# Minibinder variants against a Tat pathway signal sequence domain protein

The target is a Tat pathway signal sequence domain protein.

Target sequence: MTGTGPVEPGEGTRARDAADAPRPPARPRGRLARRYADHRRAVLATAAILAVLAGSGYLYASRPRQPAPPPPPYPVHAVDLVYLDAVPGPGGADPGALSFAVRLSVRSGPPVTVTRLDQPYEGLSITSSPAAPFQTKSHSARKIIVTLRVTECEKAPRNLGFPFLDVTLRNTRAIQAHSFILGSDYAQDLSEALRIACSNESR

Starting binder sequence: SLSELKKIKDKFKRENKDSYEYEGYKLKDGSYALGFKSSKLTEEEARENFLYTLEQLGIKNAEIEEVYAREEGDMKVFLIQFNL

This is the structural model for those sequences.
Amino acid sequence: MTGTGPVEPGEGTRARDAADAPRPPARPRGRLARRYADHRRAVLATAAILAVLAGSGYLYASRPRQPAPPPPPYPVHAVDLVYLDAVPGPGGADPGALSFAVRLSVRSGPPVTVTRLDQPYEGLSITSSPAAPFQTKSHSARKIIVTLRVTECEKAPRNLGFPFLDVTLRNTRAIQAHSFILGSDYAQDLSEALRIACSNESR
Amino acid sequence: SLSELKKIKDKFKRENKDSYEYEGYKLKDGSYALGFKSSKLTEEEARENFLYTLEQLGIKNAEIEEVYAREEGDMKVFLIQFNL
């Protein structure tokens, strides 16, 4: 309880009395406790180093860069398919062939490949020129001749109000199947051609 | 089945009187299509009205593959492709 100065007098110190003052044991546990206190500084230094490394990694990852370019559009949003007109058969043409001109345009984004072009109705088969697969360049258009052939008049629809083409489109963004309704002029021309092709000539 | 297609078309026609020129198709892949014209419906409304028709007919296993629309003058031409 009585606190004397930090230094005991040398001669009259009753060195044993000064030595009898309670003092921390010099045991390894006491040194381990100081070692834990020193380890606190080491732990804080390690944590600081890890925080600097994490912060540096974050700053490096978030450093100003050129922004990533926007993703390209999906092919179905980039493509337009338009009916142009019926195509008269060339001399000596297949009499069962019904040919139509359509225009595929790539309005935006990277080139688009048509990987498949089909039509959904029974009793008809379809080919195209160019045959799939074919590519259309960005901001470009391509004329496609679609030829339908009547394979079974009994199954083929005679009045097609809503004819469409099934197209599979690919660009760098995606592969998408889509059905294109070509409109009333195509519907009228196709229906008339089917009516003539299947009228009275085959029963 | 074509019988189910006819029921769907007839029911949809009764429920969507502002639409016209209804045609139903069985497609070669085994799916079906319903085509019609409307000046008032949006694609989402056409989809919702078609689903309502299926619900009213108790058809639970039908699945819409796609709803297509094309503007044509003052009208929209719709095609709903689906499986039964």

All structures and binding effects here are computed rather than measured, and may be mistaken.

## Round 1: K28Q, G35V, V77F

Together, the binder mutations K28Q, G35V and V77F are expected to reduce affinity greatly. In the starting binder, K28 forms a salt bridge with target D118, G35 grazes target F162, and V77 rests against target F162 and I181. The variant cannot be placed reliably on the target, so its contacts offer no explanation. The starting design remains the running best.

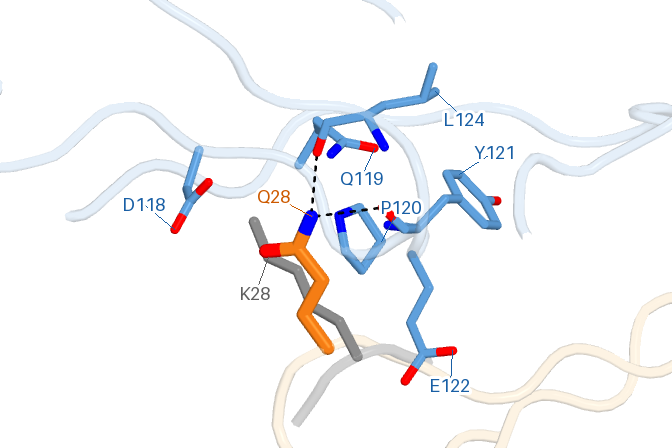
Binder K28Q near target D118 to E122, with the old side chain gray, the new one orange and target residues blue. Only one of the repeated predictions is pictured each time, with dashes for its possible hydrogen bonds; a bond that most other predictions lack is treated as absent in the text.

## Round 2: Y25R

With Y25R, predicted affinity increases sharply. On the binder's first strand, Y25 lies against target Y121, L160 and F162 and hydrogen bonds to the backbone of G161 and F162. R25 keeps the packing with target Y121 and L160 but bonds to the N159 backbone instead. Its long, flexible side chain may reach a backbone carbonyl in this loop more comfortably than a rigid ring does. Y25R is carried forward.

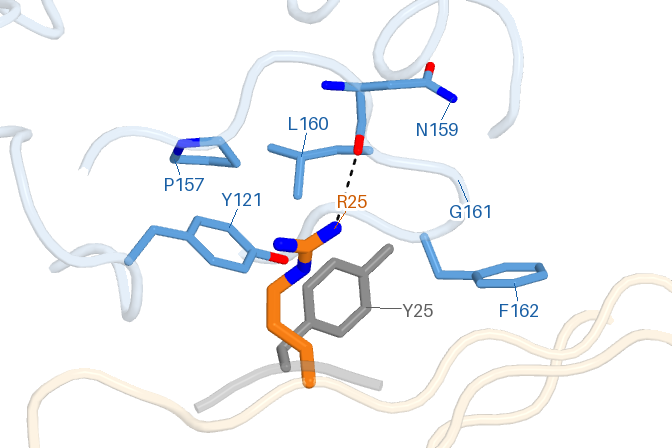
Binder Y25R beside target Y121 and N159 to F162.

## Round 3: G35F

G35F causes a large decrease in predicted affinity. Where glycine on the second strand only brushes target F162, phenylalanine contacts both F162 and F164. However, binder R25 loses target L160, and binder Q81 loses target F164. The ring probably acts as a wedge that disturbs neighboring packing, and it is not kept.

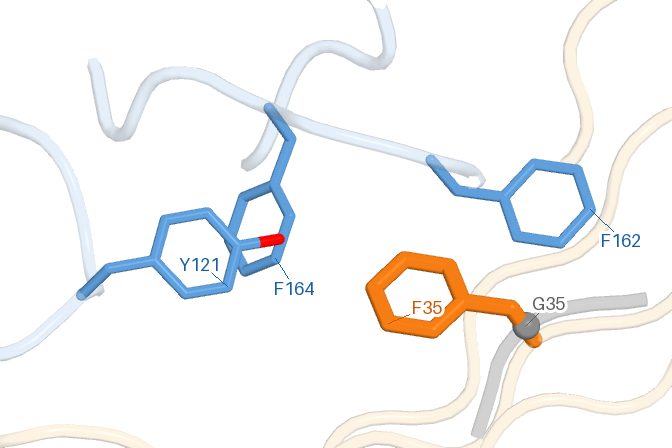
Binder G35F with target Y121, F162 and F164.

## Round 4: E21W, E23W, F78V

Predicted affinity falls steeply with E21W, E23W and F78V. Binder W21 gains packing against target F162, but W23 trades the glutamate's hydrogen bond to the target G161 backbone and its F162 contact for packing on G161. Binder position 78 stays marginal to the interface, and R25 loses target L160. A poorer fit to this target loop is plausible, though no single mutation can be blamed. None is retained.

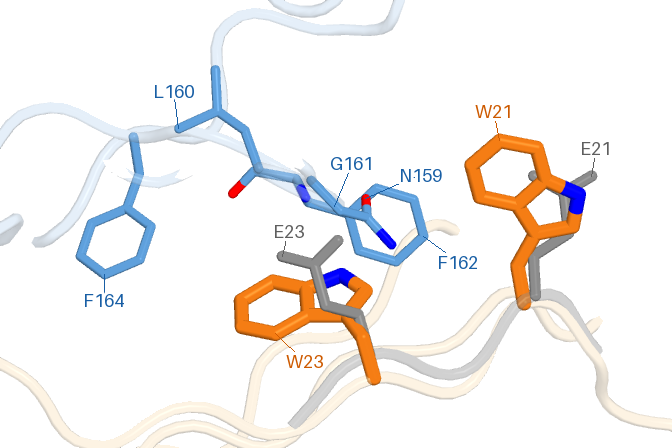
Binder E23W and E21W near target N159 to F162.

## Round 5: K28Q

On its own, K28Q is expected to reduce affinity greatly. From a binder loop, K28 pairs with target D118, hydrogen bonds to the Q119 and P120 backbone, and lies along P120, Y121 and E122. In the variant the binder shifts, placing Q28 by target D166, A177 and S179 and pulling binder E23 off target G161 and F162. The lysine's charge appears to help hold the binder in position, and K28 stays.

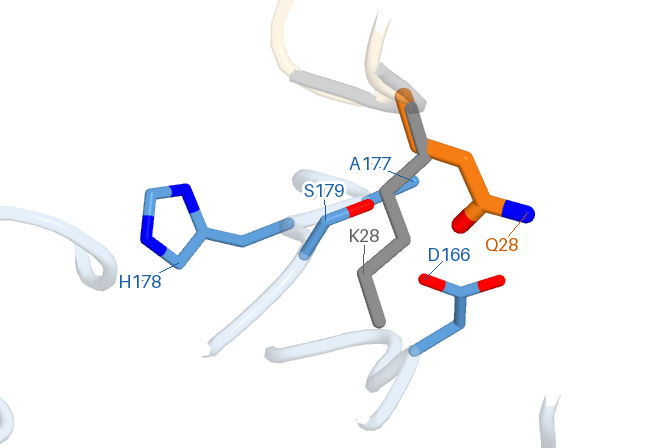
Binder K28Q near target D166 and A177 to S179, with the old binder superimposed on the new pose.

## Round 6: Q81K

Q81K is expected to enhance affinity. On the fourth strand, Q81 contacts target F164 and hydrogen bonds to S179. Lysine preserves that bond and adds a salt bridge with target D166, while binder A33 comes against target F164. The new charge pair is the likely benefit, and Q81K joins the running best.

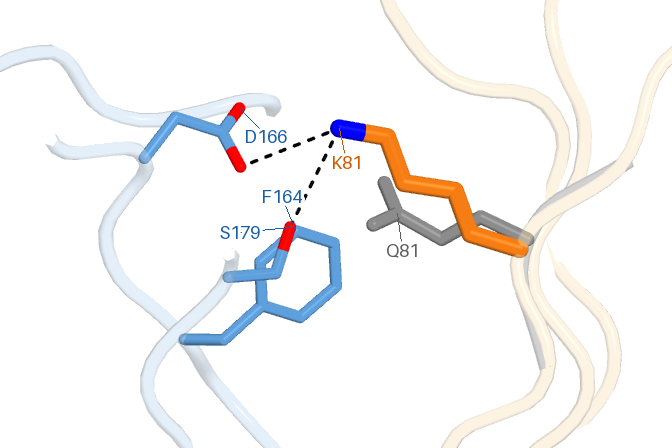
Binder Q81K with target F164, D166 and S179.

## Round 7: L79K

Predicted affinity decreases with L79K. L79, also on the fourth strand, sits against the hydrophobic target residues F164 and I181. Lysine reaches both, plus target S179, but binder K81 loses its hydrogen bond to that serine. Placing a charge on this nonpolar patch is probably costly, and leucine is retained.

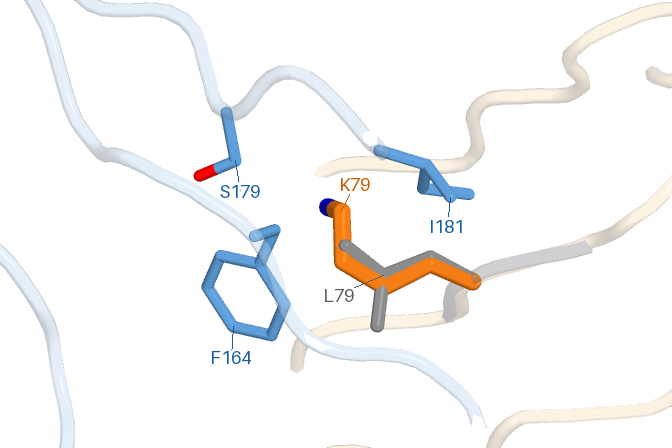
Binder L79K beside target F164, S179 and I181.

## Round 8: R70K

R70K leaves predicted affinity about the same. In the running best, R70 on the third strand forms a salt bridge with target D80 and bonds to the backbone of target L81 and I181. Lysine keeps only the packing against I181, suggesting that those polar contacts add little net benefit. The mutation is not adopted.

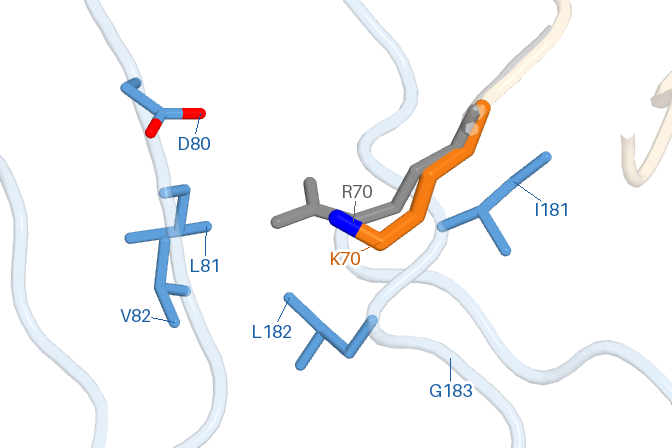
Binder R70K near target D80, L81 and I181.

## Round 9: K37G

K37G is expected to reduce affinity. K37 on the second strand lies against target F162, which glycine scarcely reaches. Binder E21 picks up contact with that ring, apparently without compensating. The lysine's aliphatic stem may provide useful cover, and glycine may also loosen the strand. K37 is kept.

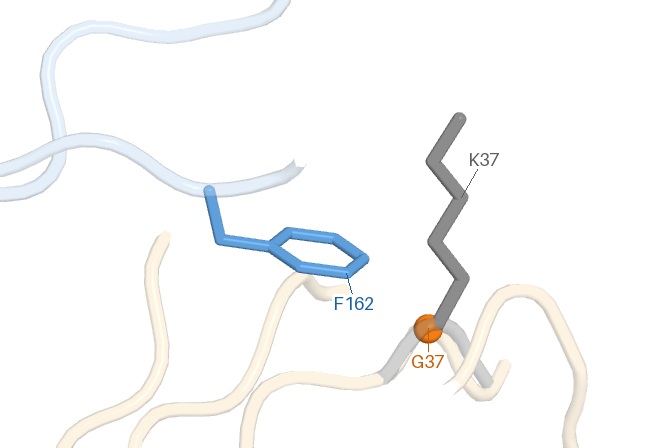
Binder K37G beside target F162.

## Round 10: E66Q, Y68T, R70H

Predicted affinity increases with E66Q, Y68T and R70H, all on the third strand. Q66 preserves the hydrogen bonds to target H178 and S179 and adds packing on S179. T68 keeps target I181 but gives up H178 and F180. H70 drops target D80 and L81, retains the I181 contacts, and settles against L182 and G183. Binder V77 loses target I181.

The new set may fit the target strand more closely, although the individual contributions are unresolved. All three mutations enter the running best.

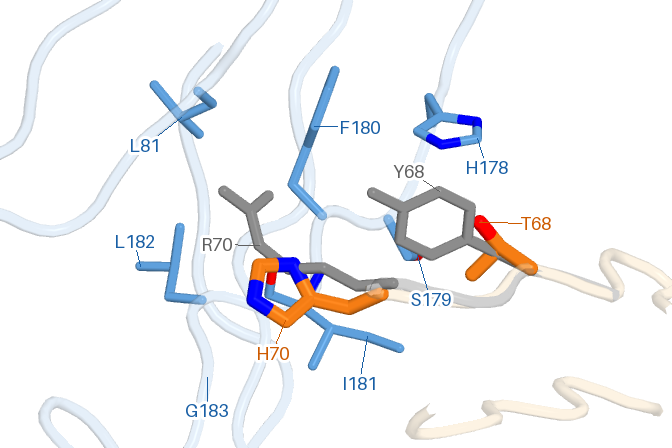
Binder R70H and Y68T along target H178 to G183.

## Round 11: V77I

V77I has little effect on predicted affinity. V77 on the fourth strand contacts target F162, and isoleucine extends to I181 and G183 as well. Binder E72 meanwhile loses target G183, so the changes may offset one another. The running best is unchanged.

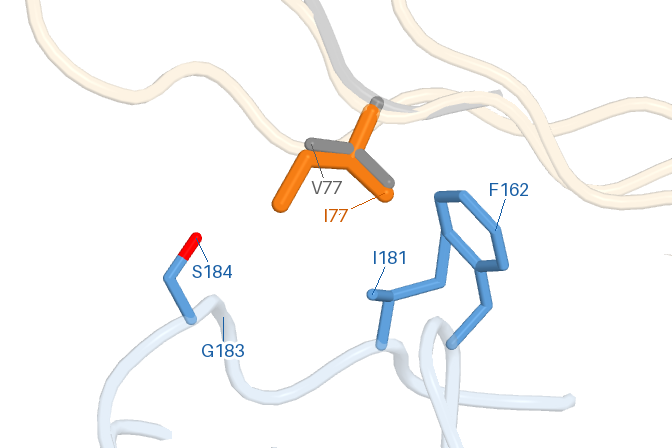
Binder V77I with target F162, I181 and G183.

## Round 12: G35Y

G35Y is expected to reduce affinity severely. Tyrosine presses against target F162 and F164, where glycine makes almost no contact. Binder E23, R25 and L27 lose their packing with target F162, L160 and Y121, respectively. As with phenylalanine, there seems to be too little room for a ring, and G35 remains.

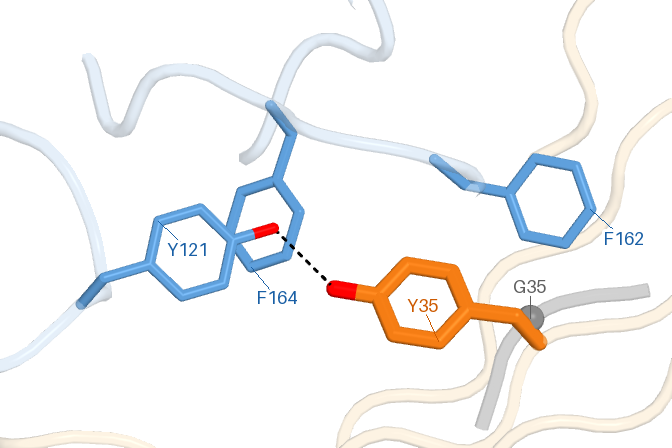
Binder G35Y among target Y121, F162 and F164.

## Round 13: V77Y

Predicted affinity is essentially unchanged by V77Y. Tyrosine maintains valine's contact with target F162 and also reaches S184. As with isoleucine, the site appears to accept extra bulk without rewarding it, and valine stays.

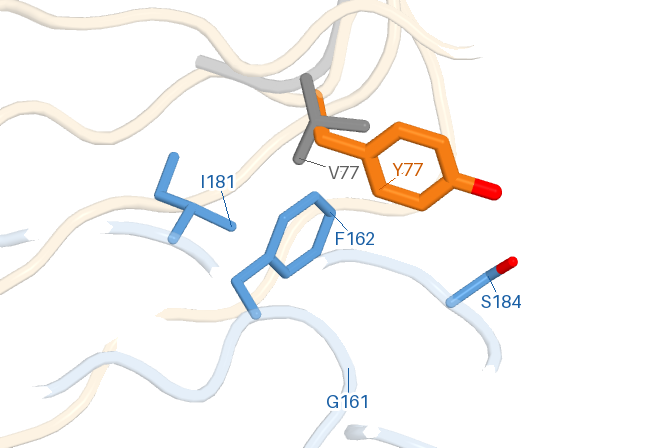
Binder V77Y near target F162 and S184.

## Round 14: R25M, E72L, L79F

Combining R25M, E72L and L79F lowers predicted affinity sharply. M25 keeps target Y121 but loses L160 and the N159 backbone bond. L72 gives up the glutamate's hydrogen bonds to target S184 and has no stable contact. F79 adds target S179 to leucine's partners, while binder D29 ends up near the like-charged target D166. Lost hydrogen bonds and repulsion could both contribute, and the set is discarded.

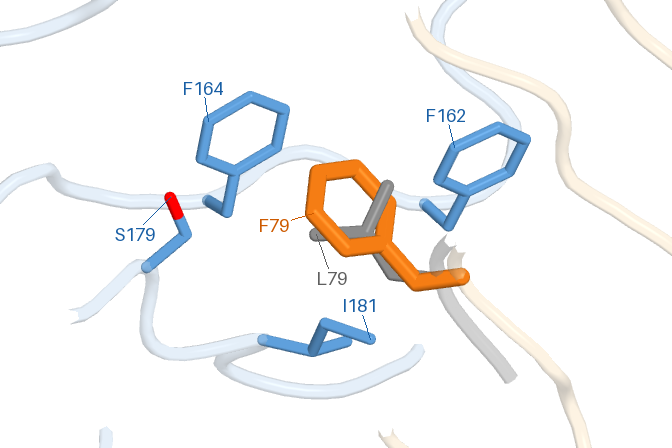
Binder L79F with target F162, F164, S179 and I181.

## Round 15: E21I, E23T, T68F

A large decrease in predicted affinity follows E21I, E23T and T68F. Neither I21 nor T23 touches the target consistently, so E23's bond to the target G161 backbone disappears. F68 contacts target H178 and S179 in place of I181, and binder Q66 loses part of its hold on that pair. Disruption at both sites may outweigh the new packing of binder Y22 on target G161 and F162. The running best stands.

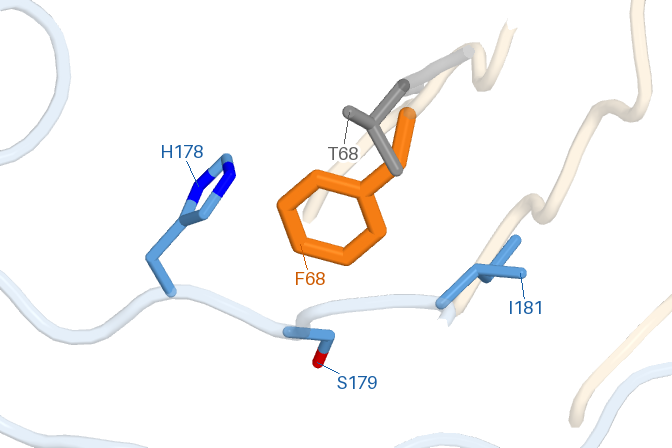
Binder T68F beside target H178, S179 and I181.

## Round 16: L27V, Q66M, E72R

L27V, Q66M and E72R together are expected to reduce affinity. L27 spans target P120, Y121 and F164, whereas the shorter valine reaches only P120. M66 lies against target H178 and S179 without glutamine's hydrogen bonds, and R72 keeps only a bond to the target S184 side chain. Any of these losses could matter, and none of the mutations is carried forward.

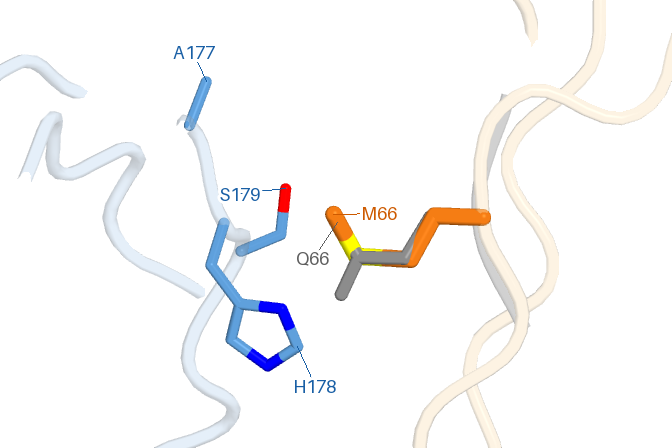
Binder Q66M near target A177, H178 and S179.

## Round 17: R25M, K28G, F36Y

With R25M, K28G and F36Y, predicted affinity decreases. M25 contacts target Y121 and L160 but lacks the N159 bond. G28 retains only the backbone bond to target P120, forfeiting the D118 salt bridge. Binder position 36 hardly meets the target either way. The lost polar contacts are a plausible cause, and the variant is set aside.

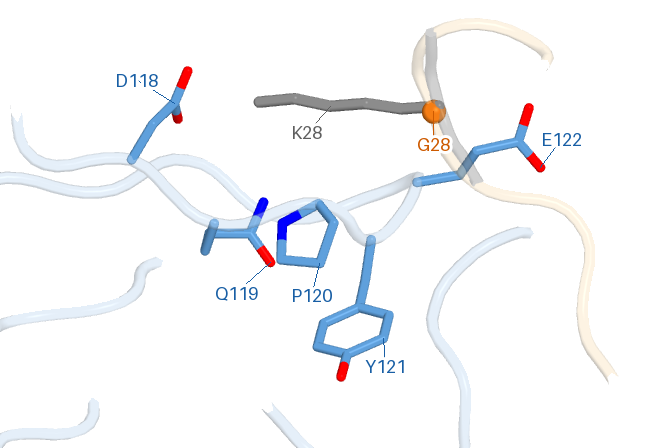
Binder K28G alongside target D118 to E122.

## Round 18: T68S

T68S is expected to leave affinity much as it is. Serine lacks threonine's methyl group and only skims target H178, S179 and I181. Binder V77 regains target I181, perhaps making up for the packing that threonine supplies there. T68 is retained.

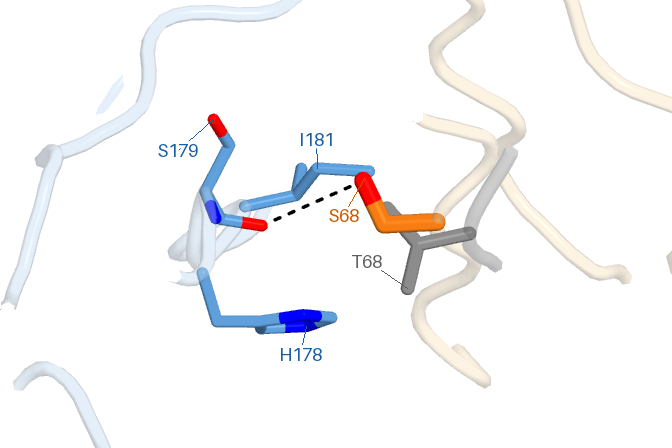
Binder T68S with target H178, S179 and I181.

## Final design and target preferences

The best design overall comes from round 10 and carries Y25R, E66Q, Y68T, R70H and Q81K. Its predicted affinity is far higher than that of the starting design, and its interface is modelled with confidence.

Final binder sequence: SLSELKKIKDKFKRENKDSYEYEGRKLKDGSYALGFKSSKLTEEEARENFLYTLEQLGIKNAEIEQVTAHEEGDMKVFLIKFNL

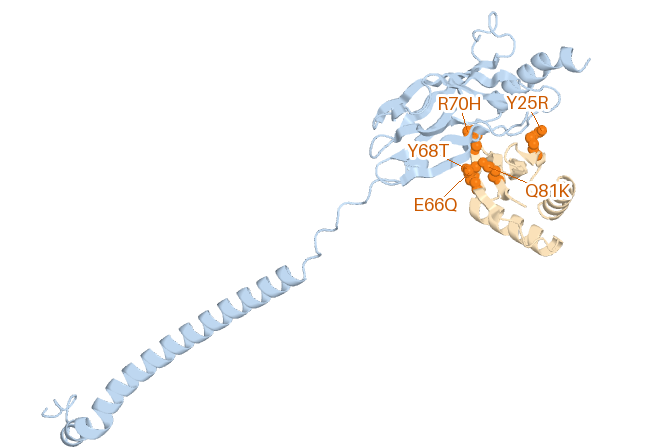
The final complex, with the target pale blue, the binder pale orange and side chains that differ from the start as orange spheres.

The predictions favor long, positively charged binder side chains with specific partners: R25 at the target N159 backbone, K28 at target D118, and K81 at target D166. Across the target's hydrophobic surface of Y121, F162, F164 and I181, they favor aliphatic packing from binder L79, the stem of K37 and probably L27. Hydrogen bonds from binder E23, Q66 and E72 also appear useful, though these positions change only alongside others. Binder H70 likewise belongs to a favorable combination, while position 68 accepts threonine or serine, and position 77 accepts valine, isoleucine or tyrosine.

In the binder, the predictions disfavor aromatic rings in place of G35, lysine at position 79, and loss of the lysine at 28 or 37. Extra packing tends to bring no predicted gain when it displaces neighboring contacts.